Nanobody variants against the alkylhydroperoxidase AhpD core

The nanobody covers a patch of the bacterial alkylhydroperoxidase AhpD core where loops meet the ends of helices. One stretch presents a proline between two histidines, and another offers alanines followed by an asparagine. The structures and binding outcomes described here all come from computation, and none has been measured.

Target sequence: MARIPTLPVGEAEGKTKSLYETVQRQLGIVPNIFLTFGQAPAVLEAYLGQVSALAGGALSSDLREQIAVATAALNACDYCASAHTLLGKKAGVSEAELAANLALRSDHPHTQAVLTFVKAIVTKRGHIADSDLLAIRAANYSEEEIVEIIAHVGLNMFTNYFNHIAQTDIDFPLVETQKSKVA

Starting nanobody sequence: EVQLVESGGGLVQPGGSLRLSCAASGFTLSKDFGAWYRQAPGKGRELVAGISSDGITAYADSVKGRFTISRDNAKNTLYLQMNSLRPEDTAVYYCAASIRESRRKGIDKSYWGQGTLVTVSS

The predicted pose of the binder on its target:
Amino acid sequence: MARIPTLPVGEAEGKTKSLYETVQRQLGIVPNIFLTFGQAPAVLEAYLGQVSALAGGALSSDLREQIAVATAALNACDYCASAHTLLGKKAGVSEAELAANLALRSDHPHTQAVLTFVKAIVTKRGHIADSDLLAIRAANYSEEEIVEIIAHVGLNMFTNYFNHIAQTDIDFPLVETQKSKVA
Amino acid sequence: EVQLVESGGGLVQPGGSLRLSCAASGFTLSKDFGAWYRQAPGKGRELVAGISSDGITAYADSVKGRFTISRDNAKNTLYLQMNSLRPEDTAVYYCAASIRESRRKGIDKSYWGQGTLVTVSS
Repeated sequence: MARIPTLPVGEAEGKTKSLYETVQRQLGIVPNIFLTFGQAPAVLEAYLGQVSALAGGALSSDLREQIAVATAALNACDYCASAHTLLGKKAGVSEAELAANLALRSDHPHTQAVLTFVKAIVTKRGHIADSDLLAIRAANYSEEEIVEIIAHVGLNMFTNYFNHIAQTDIDFPLVETQKSKVA
Repeated sequence: EVQLVESGGGLVQPGGSLRLSCAASGFTLSKDFGAWYRQAPGKGRELVAGISSDGITAYADSVKGRFTISRDNAKNTLYLQMNSLRPEDTAVYYCAASIRESRRKGIDKSYWGQGTLVTVSS
């Protein structure tokens, strides 16, 4: 059960309504996370603006989604894992590759280097070793690409934490980040 | 057709040395990322050493000072010199390369070799 209520499309006014209309045109739906952001139009606007700006950056859409999936797995966010697995498929990533990405693995060496870097960032809370930074450089990522990888980790940690706090109802095909058996 | 063919693995005593080779065909190794990864039984695949197109090298902390990655552009071959081997270096070692096909966002193609087994035991 969600702990922060959504603002439904039919109740939205002003800037929130305009932002929802933009999302509807772009995605065909307004996902529950954005309906929850809609309680604070500044949050919805800031998030959509960051996504739009980074889409114009150096990283390909498939890699951006794989970063999102890996970050969600590290933070155990089922909402984000569910959403970004679907978006990863739409970006052309196979189901098998996306399942591997949830385990921080990739069948592609260039992608594996990114997932290893993402794991270091998240698990070390940004206090990475010099060797972590050299490893991503040795994988032929430019300084521009490295900065964007870091930005995507931060962007996804925000949504991971938000969905944990809000307990946002999952409105994508379910992908679970943990297969835990509670004793 | 792109191929990466590893050689040089085998059984070696602790403290010994091996040199792994990875012959590349179907692309120019000097323009791409080259790396050695390893996978021990029951473990995930980890980066051992990498070399960028510009010659920047990086090493896992566990192998730094003992392993050296290099590239022979004339032979289109990637090497891993492994010295002072320890039992914990036992793993299948994979040569890896990635090819960037576009300056725009998009398609990188990644290739792995089939792997070569290194066993360090007395």

Numbering runs sequentially along each chain and follows no antibody scheme. Each variant makes one replacement in the baseline, the best design so far, which is initially the starting nanobody.

Lys105Phe, in CDR3, ranks worse than the baseline. The lysine only grazes target Ser60, and the phenylalanine variant cannot be placed reliably on the target. So slight an original contact does not explain the drop.

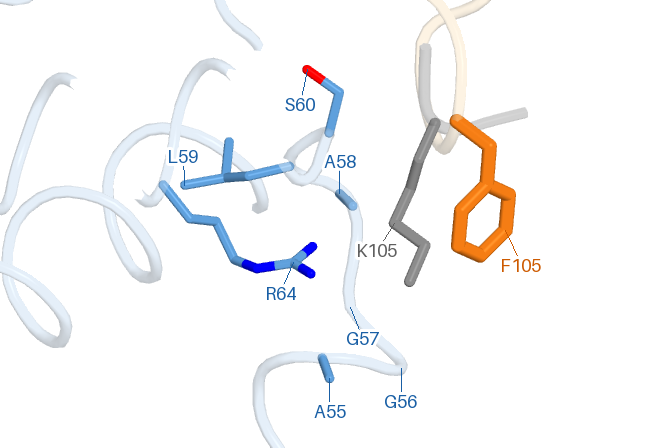
Lys105Phe near target Gly57, Ala58 and Ser60, with the old side chain gray, the new one orange and target residues blue. Each close-up shows one of several predicted models, with close polar atoms joined by dashes; only those that persist from model to model count as bonds in the text.

With Ser52Tyr, in CDR2, computed binding goes down. The serine rests against target Ala138, and their backbones share a hydrogen bond. The variant has no dependable pose, but such a close approach plausibly leaves little room for a ring.

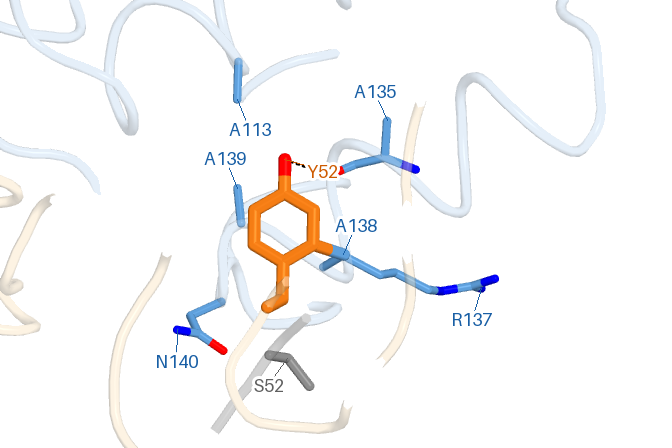
Ser52Tyr beside target Arg137, Ala138 and Asn140.

The CDR3 replacement Ser98Arg ranks worse. Ser98 lies against target His110 and hydrogen-bonds to its backbone. A long, charged side chain may not fit where a short hydroxyl does, though the variant's placement is too uncertain to show this.

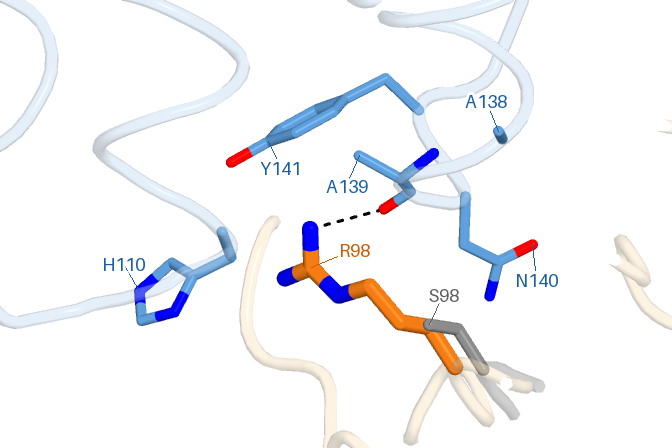
Ser98Arg near target His110 and Asn140, with the old binder laid onto the new pose.

Ser52Lys, in CDR2, lowers computed binding. The serine's snug contact with target Ala138 gives way to a complex that cannot be modelled with confidence. Since a flexible cation and an aromatic ring both fare worse here, size is the likely common cause.

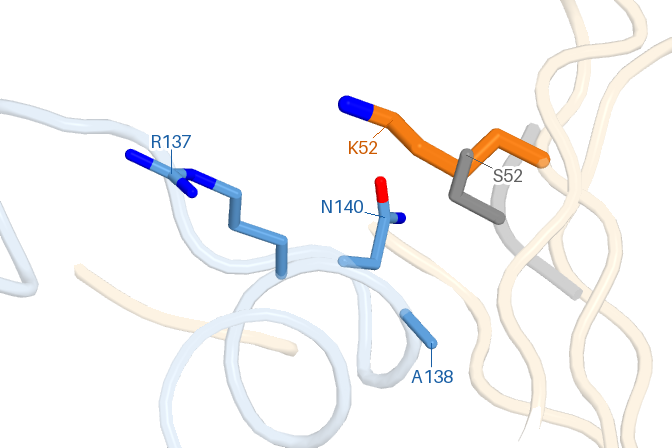
Ser52Lys with target Arg137, Ala138 and Asn140.

Gly106Asp, in CDR3, ranks worse. The glycine brushes target Ser60 and Asp62, and no trustworthy pose emerges with aspartate. The new carboxylate might repel target Asp62, or the loop may need glycine's backbone freedom.

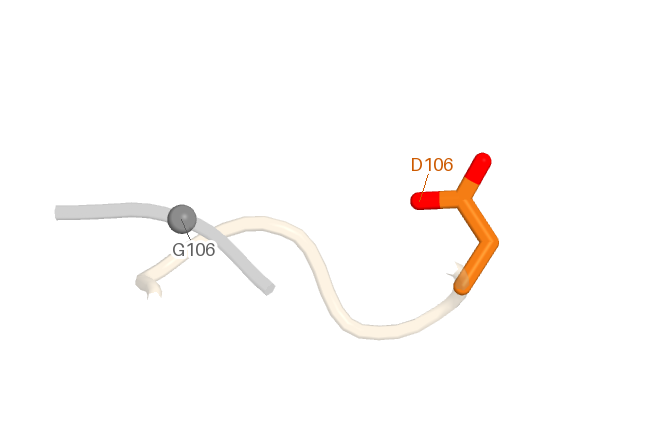
Gly106Asp, with the old binder laid onto the new pose and no target residue close enough to draw.

For Ser110Tyr, late in CDR3, computed binding falls. The serine sits against target His108 and Pro109, whereas the tyrosine variant finds no convincing position. Crowding against this target loop is a reasonable guess.

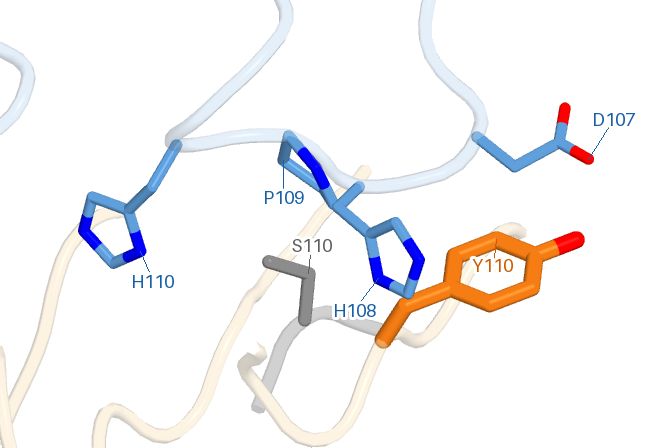
Ser110Tyr alongside target Asp107, His108, Pro109 and His110.

Lys105Thr, in CDR3, ranks about level with the baseline. Threonine skims target Ser60, as lysine does, and also Asp62. Elsewhere, binder Asp32 gains a hydrogen bond to target Asn140, while binder Ser98 and Asp108 lose theirs to target His110, changes that may offset each other.

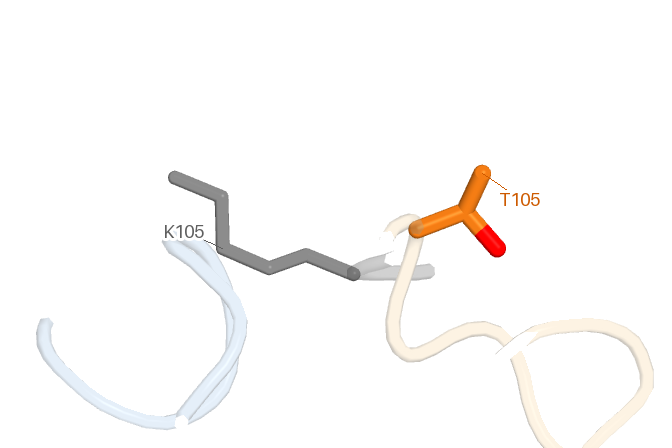
Lys105Thr, with the old binder overlaid on the new pose and no target residue within drawing range.

Lys105Ser leaves computed binding essentially unchanged. Serine makes no lasting target contact, although binder Arg100 now leans on target Tyr141. Position 105 seems not to need its charge, accepting small polar residues more readily than a bulky hydrophobic ring. The starting design remains the baseline.

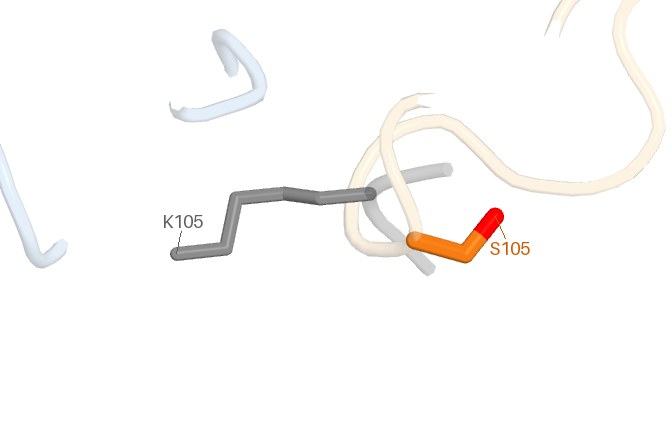
Lys105Ser, with the old binder overlaid on the new pose and no target residue near enough to show.

Asp108Glu, in CDR3, ranks better and becomes the baseline. The aspartate touches target His110 and hydrogen-bonds to it. Glutamate lies against both target His108 and His110, and bonds to the backbones of His110 and Thr111 as well as the Thr111 side chain. Its extra methylene probably lets the carboxylate reach the start of this helix, where exposed backbone NH groups suit a negative charge.

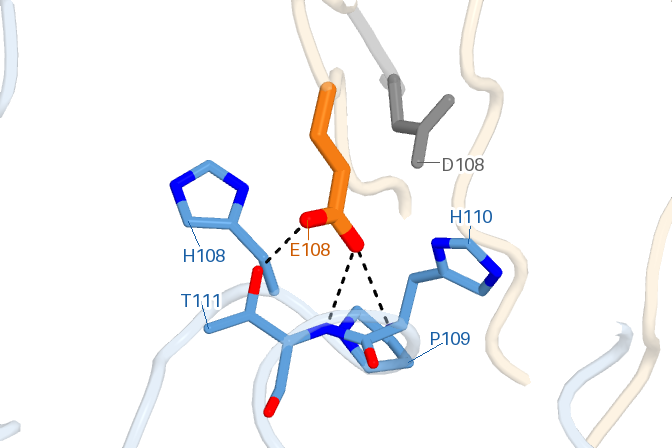
Asp108Glu with target His108, Pro109, His110 and Thr111.

Arg104Lys, in CDR3, ranks about the same as this baseline and is not kept. Arginine hydrogen-bonds to the backbones of target Gly56 and Gly57, while lysine keeps only the Gly57 bond. Binder Asp32 and Glu108 gain hydrogen bonds to target His110, and binder Ser98 loses its bond to that residue's backbone. The Gly56 bond appears dispensable.

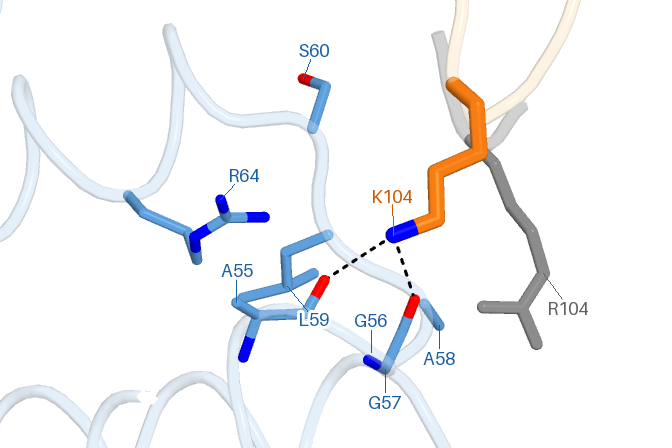
Arg104Lys near target Gly56, Gly57 and Ser60.

With Phe33Tyr, in CDR1, computed binding goes up sharply, and the replacement joins Glu108 in the baseline. Both rings lie across target Pro109, His110, Ala138 and Ala139, bridging the two stretches of the patch, but tyrosine gives up a contact with Asn140. Neighbouring binder Asp32 gains hydrogen bonds to target His110 and Asn140. Meanwhile binder Tyr37 loses contact with target Pro109, and binder Ser98 loses its bond to the His110 backbone. The hydroxyl may suit the polar rim of this site, but it has no modelled hydrogen bond to the target, so the size of the gain is largely unexplained.

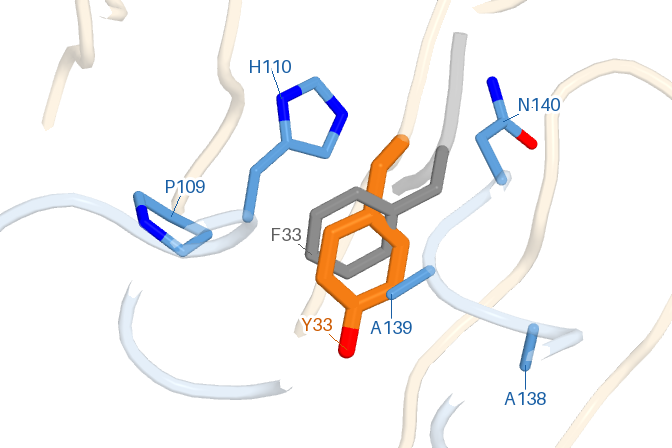
Phe33Tyr with target Pro109, His110, Ala138, Ala139 and Asn140.

Arg104Tyr, in CDR3, makes no real difference to the ranking. In this baseline the arginine only brushes target Ser60, and tyrosine touches target Gly57 just as lightly. Together with the lysine variant, this suggests that position 104 contributes little.

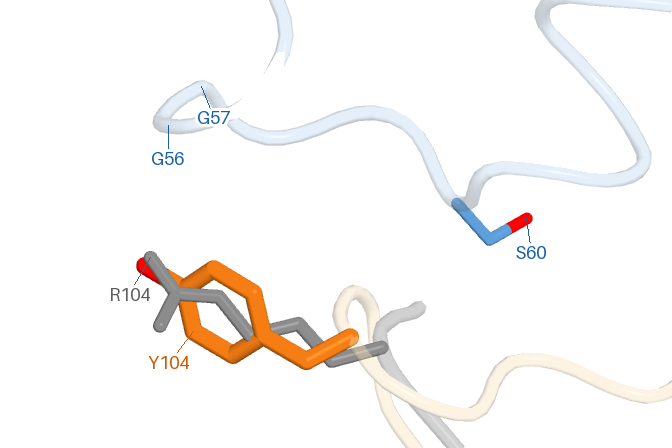
Arg104Tyr near target Gly56, Gly57 and Ser60.

For Arg100Lys, also in CDR3, computed binding holds steady. Arginine rests on target His110 and Tyr141, hydrogen-bonds to Tyr141 and forms a salt bridge with Glu145. Lysine retains only the His110 contact, so those polar links seem to matter less than their appearance suggests.

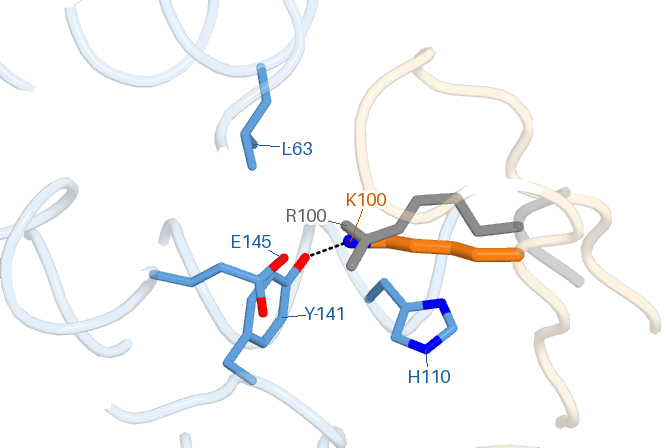
Arg100Lys among target Leu63, His110, Tyr141 and Glu145.

Arg100Tyr ranks on a par with the baseline. Tyrosine likewise keeps just the contact with target His110, while binder Arg103 picks up a bond to the backbone of target Asn140 and settles against Tyr141, perhaps compensating. A positive charge at position 100 appears optional.

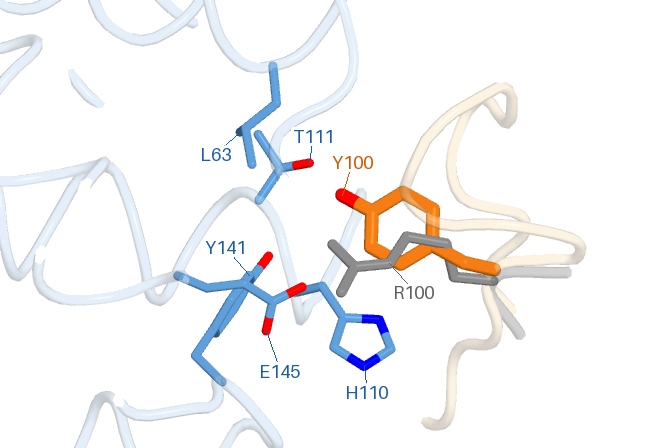
Arg100Tyr among target His110, Thr111, Tyr141 and Glu145.

Arg100His ranks far worse, and arginine stays. Histidine touches and hydrogen-bonds to target His110, and binder Ser98 regains its bond to that residue's backbone. The links to target Tyr141 and Glu145 disappear, but lysine and tyrosine lose them too without penalty. The contacts therefore do not account for this large drop.

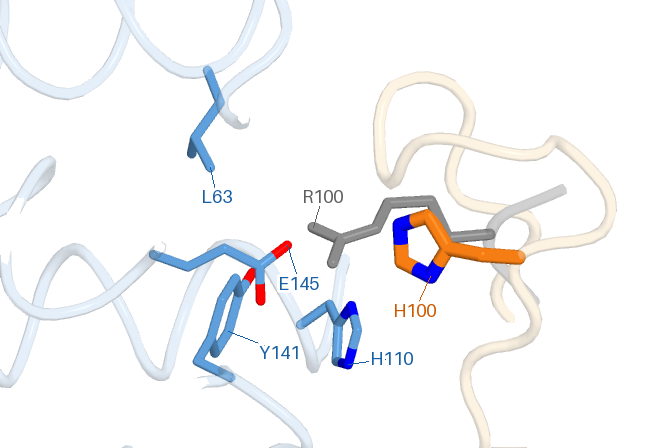
Arg100His among target Leu63, His110, Tyr141 and Glu145.

Asp32Tyr, in CDR1, raises computed binding and is carried forward. Aspartate hydrogen-bonds to target His110 and Asn140, whereas tyrosine only just reaches Asn140. Around it, binder Tyr37 returns to target Pro109, binder Ser52 meets target Asn140, and binder Ser98 bonds to the target His110 backbone again. Binder Glu108 loses its packing and backbone bond with His110. The benefit may be indirect, arising from a resettled interface or from removing a charge that is costly to bury.

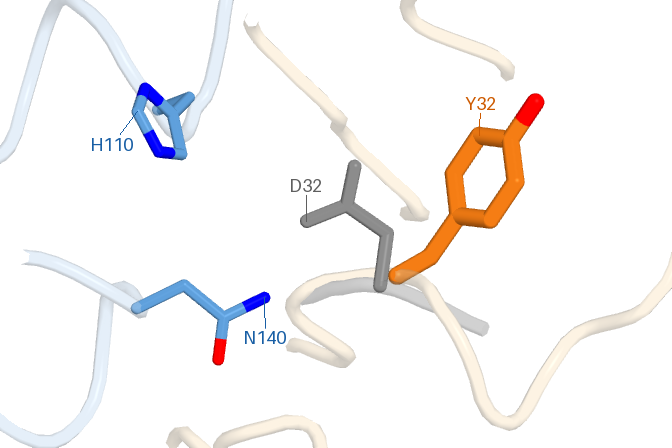
Asp32Tyr beside target His110 and Asn140.

The best design overall combines Asp32Tyr, Phe33Tyr and Asp108Glu. It ranks far better than the start, and its interface is predicted with confidence.

Final sequence: EVQLVESGGGLVQPGGSLRLSCAASGFTLSKYYGAWYRQAPGKGRELVAGISSDGITAYADSVKGRFTISRDNAKNTLYLQMNSLRPEDTAVYYCAASIRESRRKGIEKSYWGQGTLVTVSS

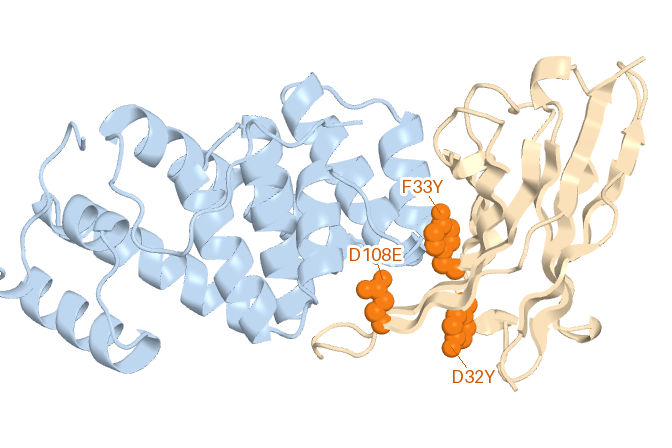
The whole final complex, with the target pale blue, the binder pale orange and the side chains that differ from the start as orange spheres.

The predictions favor a binder that holds both the target stretch from Asp107 to Thr111 and the one from Leu134 to Asn140. Tyrosine at binder position 33 spans the two and is strongly preferred to phenylalanine. Glutamate at 108 reaches target Thr111, and tyrosine outranks aspartate at 32 despite little direct contact. Small serines appear to suit the close approaches at binder positions 52, 98 and 110. Binder Ser53, Ile56 and Ala58 also contact the second stretch, and Tyr37, Arg45 and Trp112 the first, though no variant tests them.

In the final model CDR3 extends further, with salt bridges from binder Arg100 to target Asp62 and from binder Arg103 to target Glu144. These deserve caution because the loop's partners shift between models. On the baselines tested, position 100 accepts lysine or tyrosine, as does 104, and 105 accepts threonine or serine. The predictions argue against large side chains at 52, 98 and 110, and against histidine at 100, phenylalanine at 105 and aspartate in place of Gly106.